Scientist: The target is archaeal elongation factor 1-beta.

Target sequence: MGIAAVKIKIMPTSPEVDLERIEETAKELVESMGGKNCNFEEEPIAFGLKAIIAFFAWPEELELEDLEDSLNSIEDVSSIQVIDMRRALG

Starting minibinder: SNPFFRRIVDLMLNDKDEFARVVAEGYREEGEGLTPEEYLNNVFLIAEMFFGVKADDRAEELLRKLKEALQ

This is the structural model for those sequences.
Amino acid sequence: MGIAAVKIKIMPTSPEVDLERIEETAKELVESMGGKNCNFEEEPIAFGLKAIIAFFAWPEELELEDLEDSLNSIEDVSSIQVIDMRRALG
Amino acid sequence: SNPFFRRIVDLMLNDKDEFARVVAEGYREEGEGLTPEEYLNNVFLIAEMFFGVKADDRAEELLRKLKEALQ
């Protein structure tokens, strides 16, 4: 039973969106659904829009689809993209 | 829904020279750490995500015009 290190890109609906609120909600969802150590970075995209990059540990036996659906449902989120998923080493 | 994003998409479809000028200005202000190609791909991502508009066969010409605007 292994653990994956996951990165997910969360795209807000506009440059004016409250990124902290999305991050707080996303953290609660990730950790309630089996993830651990969820942290965030913000990445400039273009024209003032910033993506949120979520990093967390995820049990390999769990599918991400339910989490992805939940994250897509957060208010002011435009899209969700899994951008990296690797076995976590030691 | 962002009026500026709508204008960028309109330029992409209808005025490639102005599109390149506006995108080059954005690249100079906020594209540090990215190549022009990477930054342009982020602009295309905005067009697709917010408006369902793909660059398609325009992408190569738009990149060329962006590079010209940046030199």

The structures and binding effects are all predicted, not measured, and may be mistaken.

What happens if we change the binder's glutamate 30 to tyrosine and isoleucine 46 to phenylalanine?

Colleague: Predicted affinity decreases sharply. Glu30 hydrogen-bonds to the backbone of target Phe47 and Gly48, while Ile46 rests against target Ile45, Ala46 and Leu49. The variant has no reliable binding pose. Lost hydrogen bonds or crowding by the rings could be responsible, and the starting design remains our baseline.

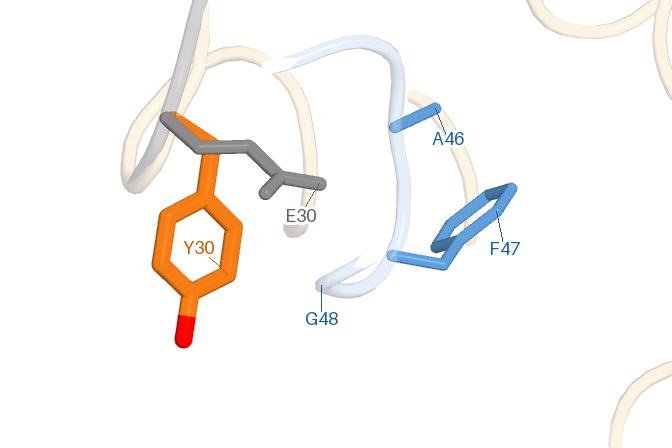
Glutamate 30 to tyrosine, overlaid on the baseline pose, with the old side chain gray, the new one orange, and target Ala46, Phe47 and Gly48 blue. Throughout, dashed lines are the polar contacts of just the one model drawn; some don't hold up in repeat predictions, and the text doesn't count them.

Scientist: What about phenylalanine 4 to arginine with glutamate 30 to tryptophan?

Colleague: That is expected to reduce affinity greatly. Binder Phe4 normally lies against target Phe47, so this design gives up an aromatic contact along with the glutamate. Its placement is uncertain, and the two effects can't be separated.

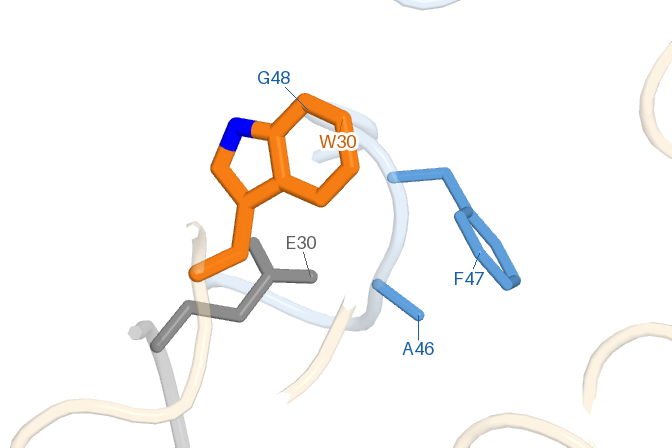
Glutamate 30 to tryptophan, with target Ala46, Phe47 and Gly48.

Scientist: And glutamate 29 to leucine?

Colleague: It is predicted to be tolerated, with no real gain, so the baseline stays. Although it adjoins Glu30 in the binder's second helix, neither side chain makes a lasting contact with the target.

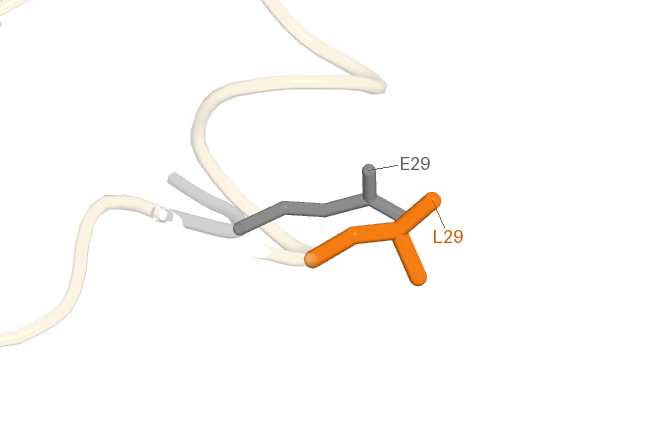
Glutamate 29 to leucine, with no target residue near enough to draw.

Scientist: In the third helix, how do tyrosine 39 to asparagine and asparagine 42 to serine fare?

Colleague: Together they are predicted to be very damaging. Tyr39 sits against target Ala46, and Asn42 touches target Ile45 and hydrogen-bonds to its backbone. The shorter replacements may not reach that strand, though there is no dependable pose to check.

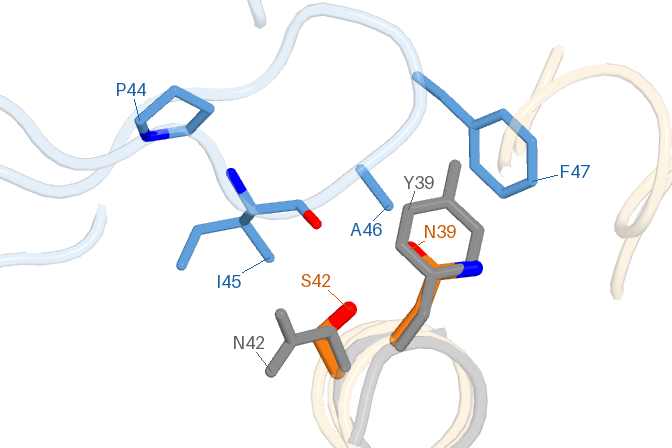
Tyrosine 39 to asparagine and asparagine 42 to serine, overlaid on the baseline pose beside target Pro44 through Phe47.

Scientist: Suppose we change phenylalanine 4 to methionine and tyrosine 39 to leucine.

Colleague: That is expected to hurt badly. Both replacements are hydrophobic, but the rings that meet target Phe47 and Ala46 are gone, and no clear pose emerges. Shape may matter as well as greasiness.

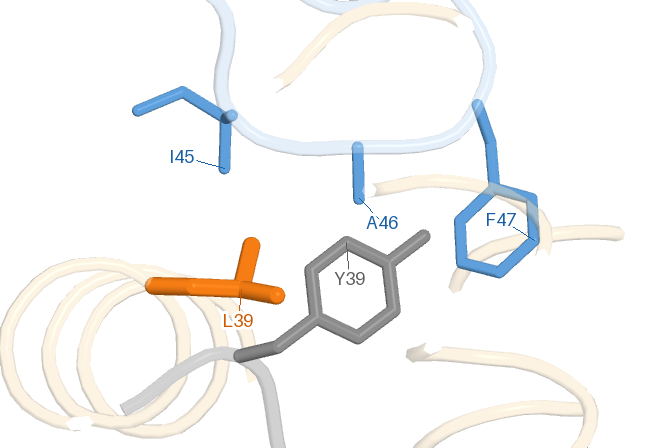
Tyrosine 39 to leucine, with target Ile45, Ala46 and Phe47.

Scientist: What of phenylalanine 5 to arginine with isoleucine 46 to methionine?

Colleague: The pair is predicted to diminish binding severely. Binder Phe5 covers target Pro15, Phe47 and Leu49, and binder Ile46 shares Leu49. A charge and a more flexible chain probably suit this nonpolar patch poorly, but their contacts are unresolved.

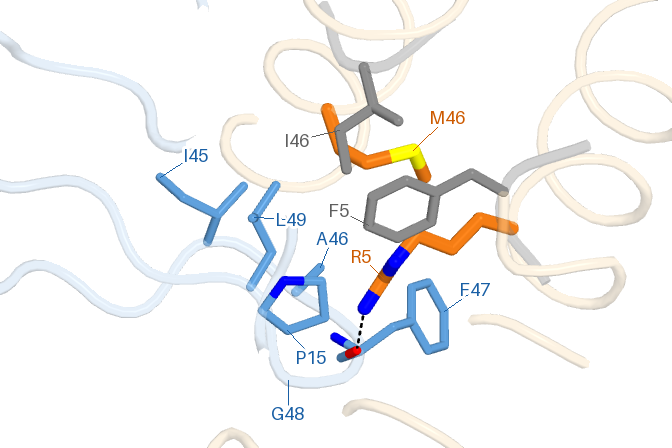
Phenylalanine 5 to arginine and isoleucine 46 to methionine, with target Pro15 and Ile45 through Leu49.

Scientist: How about leucine 45 to glutamate?

Colleague: Predicted affinity is essentially unchanged. Leu45 only grazes target Met11, whereas Glu45 forms a salt bridge with target Lys9. The cost of drawing charges out of water may offset their attraction. The substitution isn't kept here.

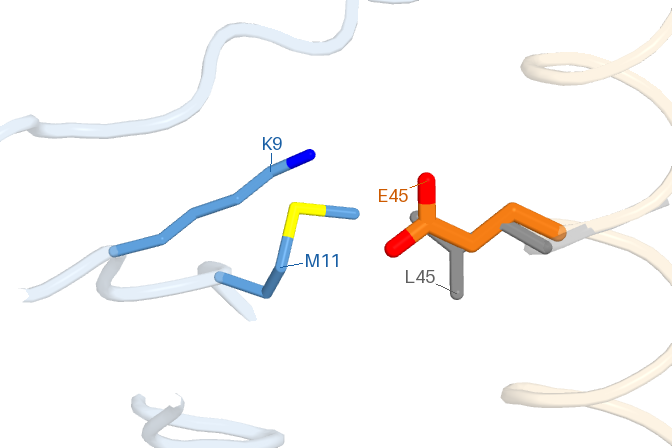
Leucine 45 to glutamate, with target Lys9 and Met11.

Scientist: What does tyrosine 39 to methionine do?

Colleague: Predicted affinity decreases steeply, and the binder can't be placed with confidence. This position therefore matters by itself. Flexible methionine may be a poor stand-in for a flat ring against target Ala46.

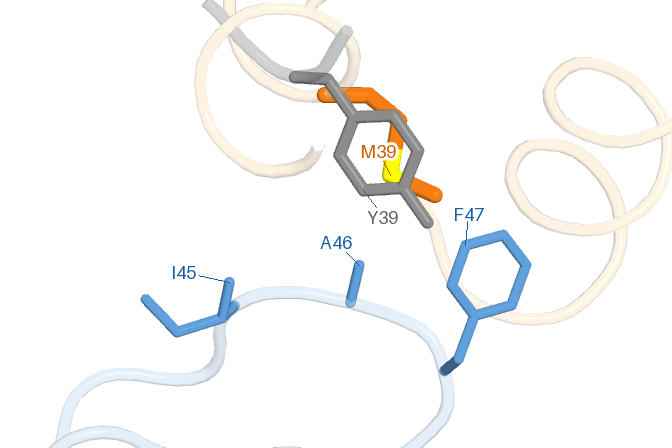
Tyrosine 39 to methionine, beside target Ile45, Ala46 and Phe47.

Scientist: And tyrosine 39 to serine?

Colleague: It too is predicted to be highly damaging, with no settled pose. Serine retains a hydroxyl but is probably too short to cover target Ala46.

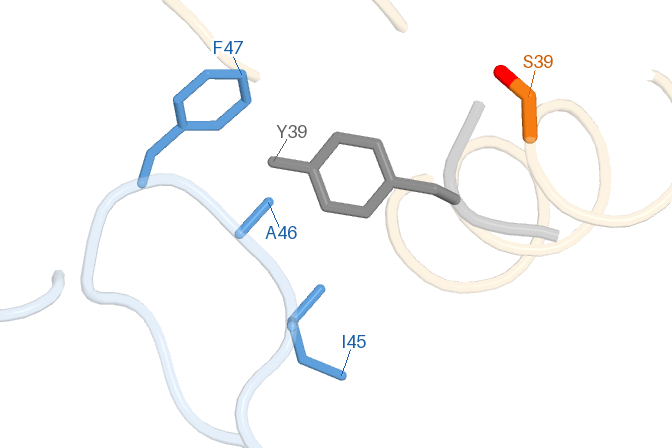
Tyrosine 39 to serine, beside target Ile45, Ala46 and Phe47.

Scientist: What if tyrosine 39 to valine comes with asparagine 42 to glutamate?

Colleague: That design is expected to reduce affinity substantially. Valine lacks the ring, and a charged glutamate side chain cannot donate a hydrogen bond, as asparagine may do to the backbone of target Ile45. Without a trustworthy pose, either explanation is tentative.

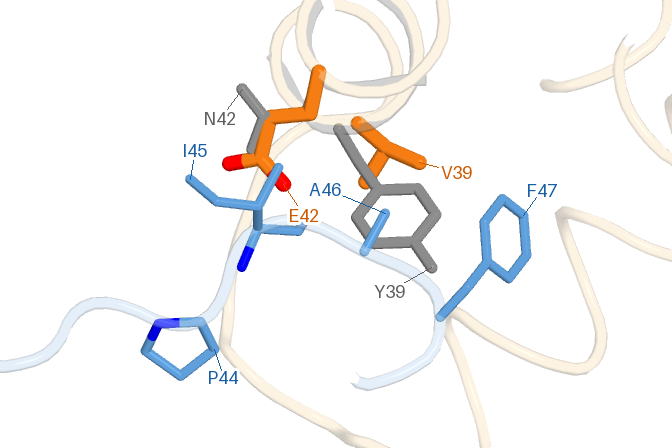
Tyrosine 39 to valine and asparagine 42 to glutamate, overlaid on the baseline pose beside target Pro44 through Phe47.

Scientist: How does tyrosine 39 to phenylalanine compare?

Colleague: It is predicted to be tolerated, about level with the baseline, which keeps tyrosine. Phe39 still lies against target Ala46, although binder Ile46 loses its contact with that residue. This suggests the ring matters more than the hydroxyl here.

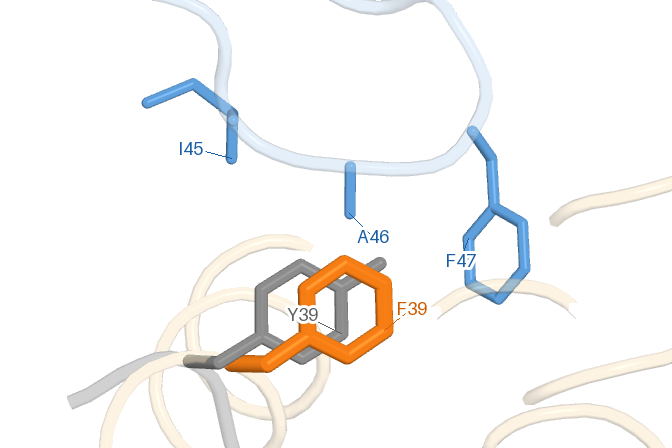
Tyrosine 39 to phenylalanine, with target Ile45, Ala46 and Phe47.

Scientist: What about phenylalanine 5 to leucine plus asparagine 41 to lysine?

Colleague: They are expected to hurt, and the binding arrangement becomes unclear. Asn41 has no stable target contact, so suspicion falls on losing the ring over target Pro15, Phe47 and Leu49, though the lysine could contribute.

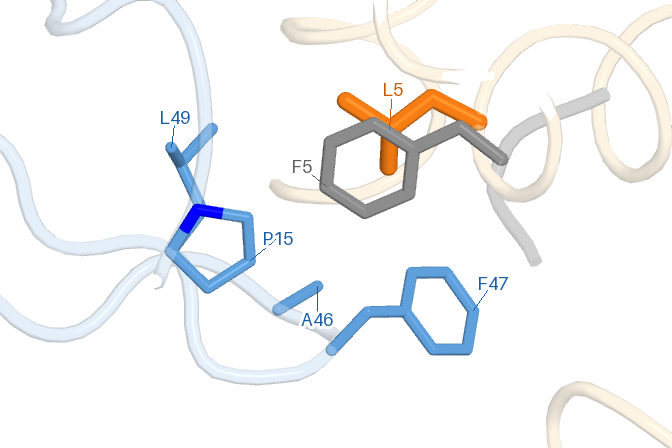
Phenylalanine 5 to leucine, with target Pro15, Ala46, Phe47 and Leu49.

Scientist: And phenylalanine 5 to isoleucine alone?

Colleague: That is predicted to diminish binding. Its new contacts can't be assigned, but a smaller, branched side chain probably cannot span the target patch from Pro15 to Phe47 and Leu49.

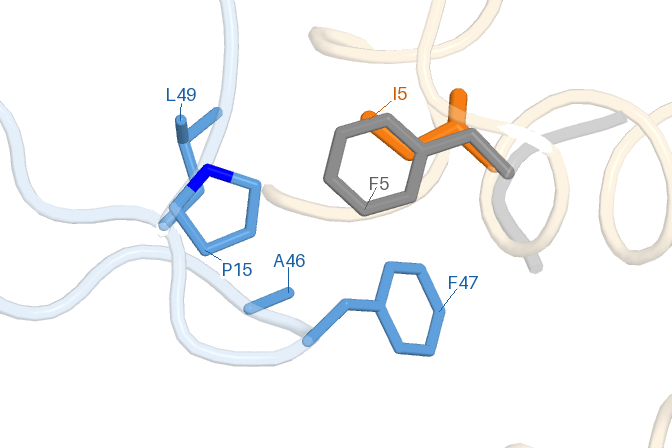
Phenylalanine 5 to isoleucine, with target Pro15, Ala46, Phe47 and Leu49.

Scientist: What does tyrosine 39 to leucine do by itself?

Colleague: Predicted affinity decreases greatly, even with binder Phe4 intact, and again no pose is convincing. Among the replacements tried, only phenylalanine holds up, which points to a need for an aromatic face against target Ala46.

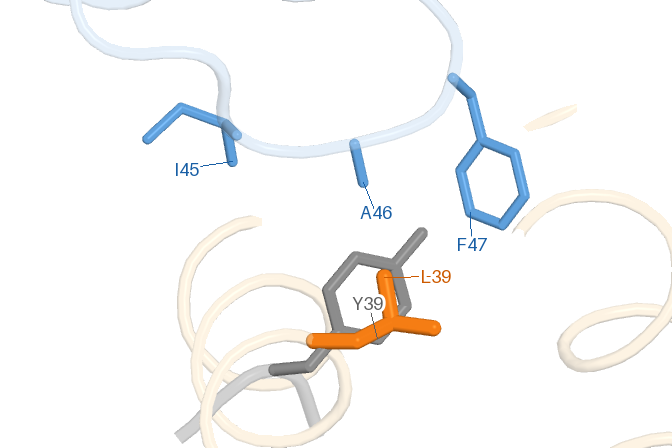
Tyrosine 39 to leucine, near target Ile45, Ala46 and Phe47.

Scientist: Take isoleucine 8 to alanine with asparagine 42 to serine.

Colleague: The combination is predicted to be severely damaging. Ile8 touches target Phe47, and Asn42 holds the backbone of target Ile45. Shortening both plausibly leaves gaps, but the complex is too uncertain to apportion blame.

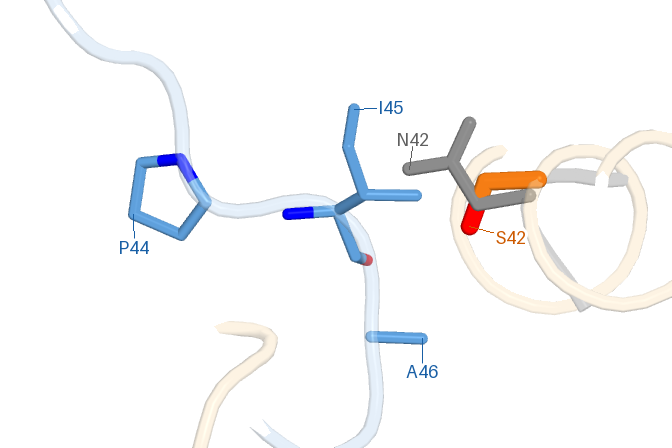
Asparagine 42 to serine, overlaid on the baseline pose beside target Pro44, Ile45 and Ala46.

Scientist: What about valine 22 to isoleucine and leucine 34 to lysine?

Colleague: This design is expected to enhance affinity and becomes the baseline. Ile22, like valine, only brushes target Phe47. In a binder loop, Leu34 has no persistent target contact, whereas Lys34 hydrogen-bonds to the backbone of target Pro44. That bond may contribute, but neither substitution is tested alone, and both carry forward.

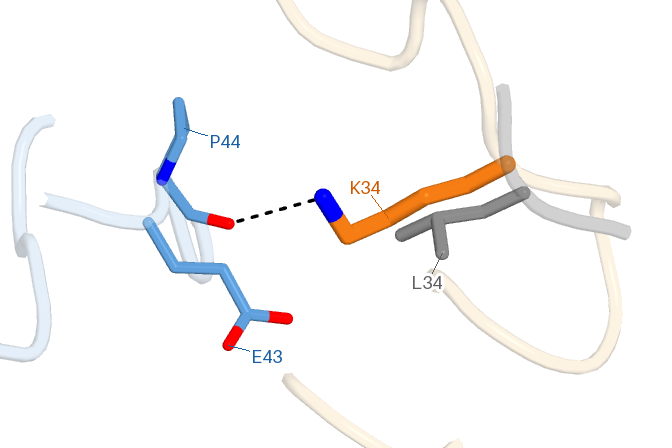
Leucine 34 to lysine, with target Glu43 and Pro44.

Scientist: On that baseline, how do glycine 26 to methionine and phenylalanine 50 to tyrosine fare?

Colleague: They are expected to reduce affinity, so neither is kept. Met26 rests on target Phe47, which glycine hardly reaches, and binder Ile46 gains contact there too. Compared with Phe50, Tyr50 keeps target Leu49 but loses Thr13; it also touches target Ser78 and hydrogen-bonds to the backbone of Pro12. The added contacts don't explain the decline, though crowding or burying a hydroxyl might.

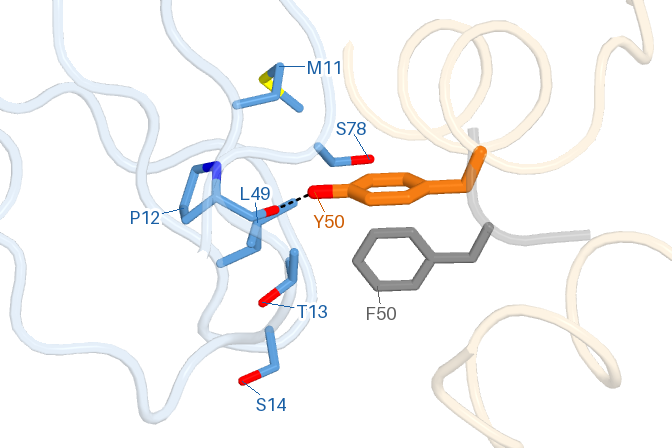
Phenylalanine 50 to tyrosine, with target Met11 through Ser14, Leu49 and Ser78.

Scientist: What does leucine 45 to glutamate do alongside Ile22 and Lys34?

Colleague: Here it is predicted to be advantageous, and it joins the baseline. Once more, a glancing contact with target Met11 gives way to a salt bridge with target Lys9. Opposite charges suit each other, but these contacts don't reveal why the benefit appears only in this background.

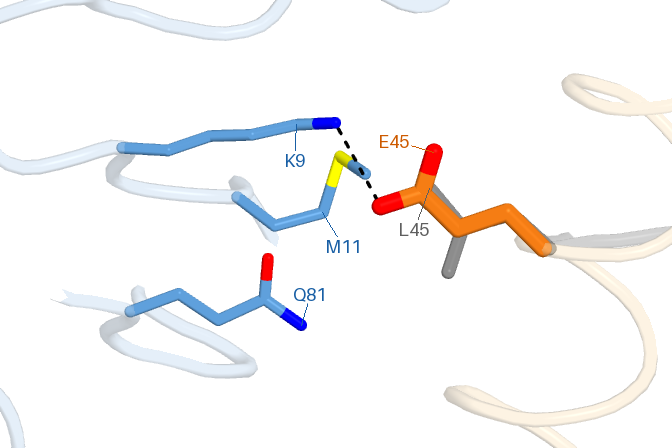
Leucine 45 to glutamate, with target Lys9, Met11 and Gln81.

Scientist: And phenylalanine 50 to methionine?

Colleague: It is predicted to boost binding strongly and is kept. Met50 retains target Thr13 and Leu49, giving up Ser78 for Met11. Elsewhere, binder Tyr39 gains a hydrogen bond to the backbone of target Phe47, and binder Glu45 and Met49 settle against target Lys9, while binder Lys34 loses its bond to target Pro44. The flexible chain may let the whole third helix seat more closely than the ring allows.

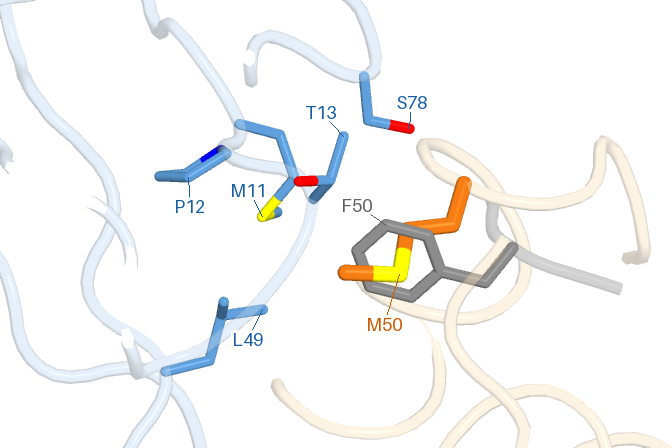
Phenylalanine 50 to methionine, with target Met11, Pro12, Thr13, Leu49 and Ser78.

Scientist: Which design is best overall?

Colleague: That one, combining valine 22 to isoleucine, leucine 34 to lysine, leucine 45 to glutamate and phenylalanine 50 to methionine. Its predicted binding is far better than the starting design's, and its interface is modelled with confidence.

Final sequence: SNPFFRRIVDLMLNDKDEFARIVAEGYREEGEGKTPEEYLNNVFEIAEMMFGVKADDRAEELLRKLKEALQ

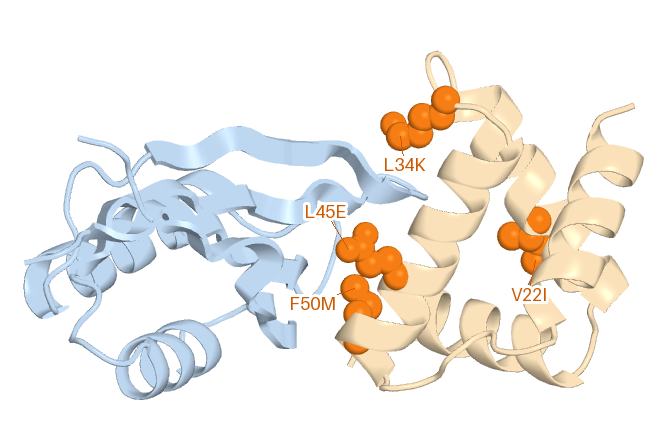
The final complex, with the target pale blue, the binder pale orange and the side chains that differ from the start as orange spheres.

Scientist: So what does this target want from a binder?

Colleague: The predictions favor a hydrophobic cradle around target Phe47, formed by binder Phe4, Phe5, Ile8, Ile22 and Val43, with binder Ile46 covering target Ile45 and Leu49. They favor phenylalanine at binder position 5 and an aromatic ring at 39, against target Ala46. Polar side chains hold the target backbone: Glu30 at target Phe47 and Gly48, and Asn42 at target Ile45. Farther along, the preference is for an acidic side chain at binder position 45, facing target Lys9, and flexible methionine at 50, against target Met11, Thr13 and Leu49. Binder Met49 extends that surface to target Ile80 and makes a backbone hydrogen bond with target Ser79.

The predictions argue most directly against nonaromatic residues at binder position 39 and smaller aliphatic ones at 5. Paired substitutions also suggest avoiding charges in the cradle, bulky rings at 30 and replacement of Asn42. An added contact alone is no guarantee of higher predicted affinity.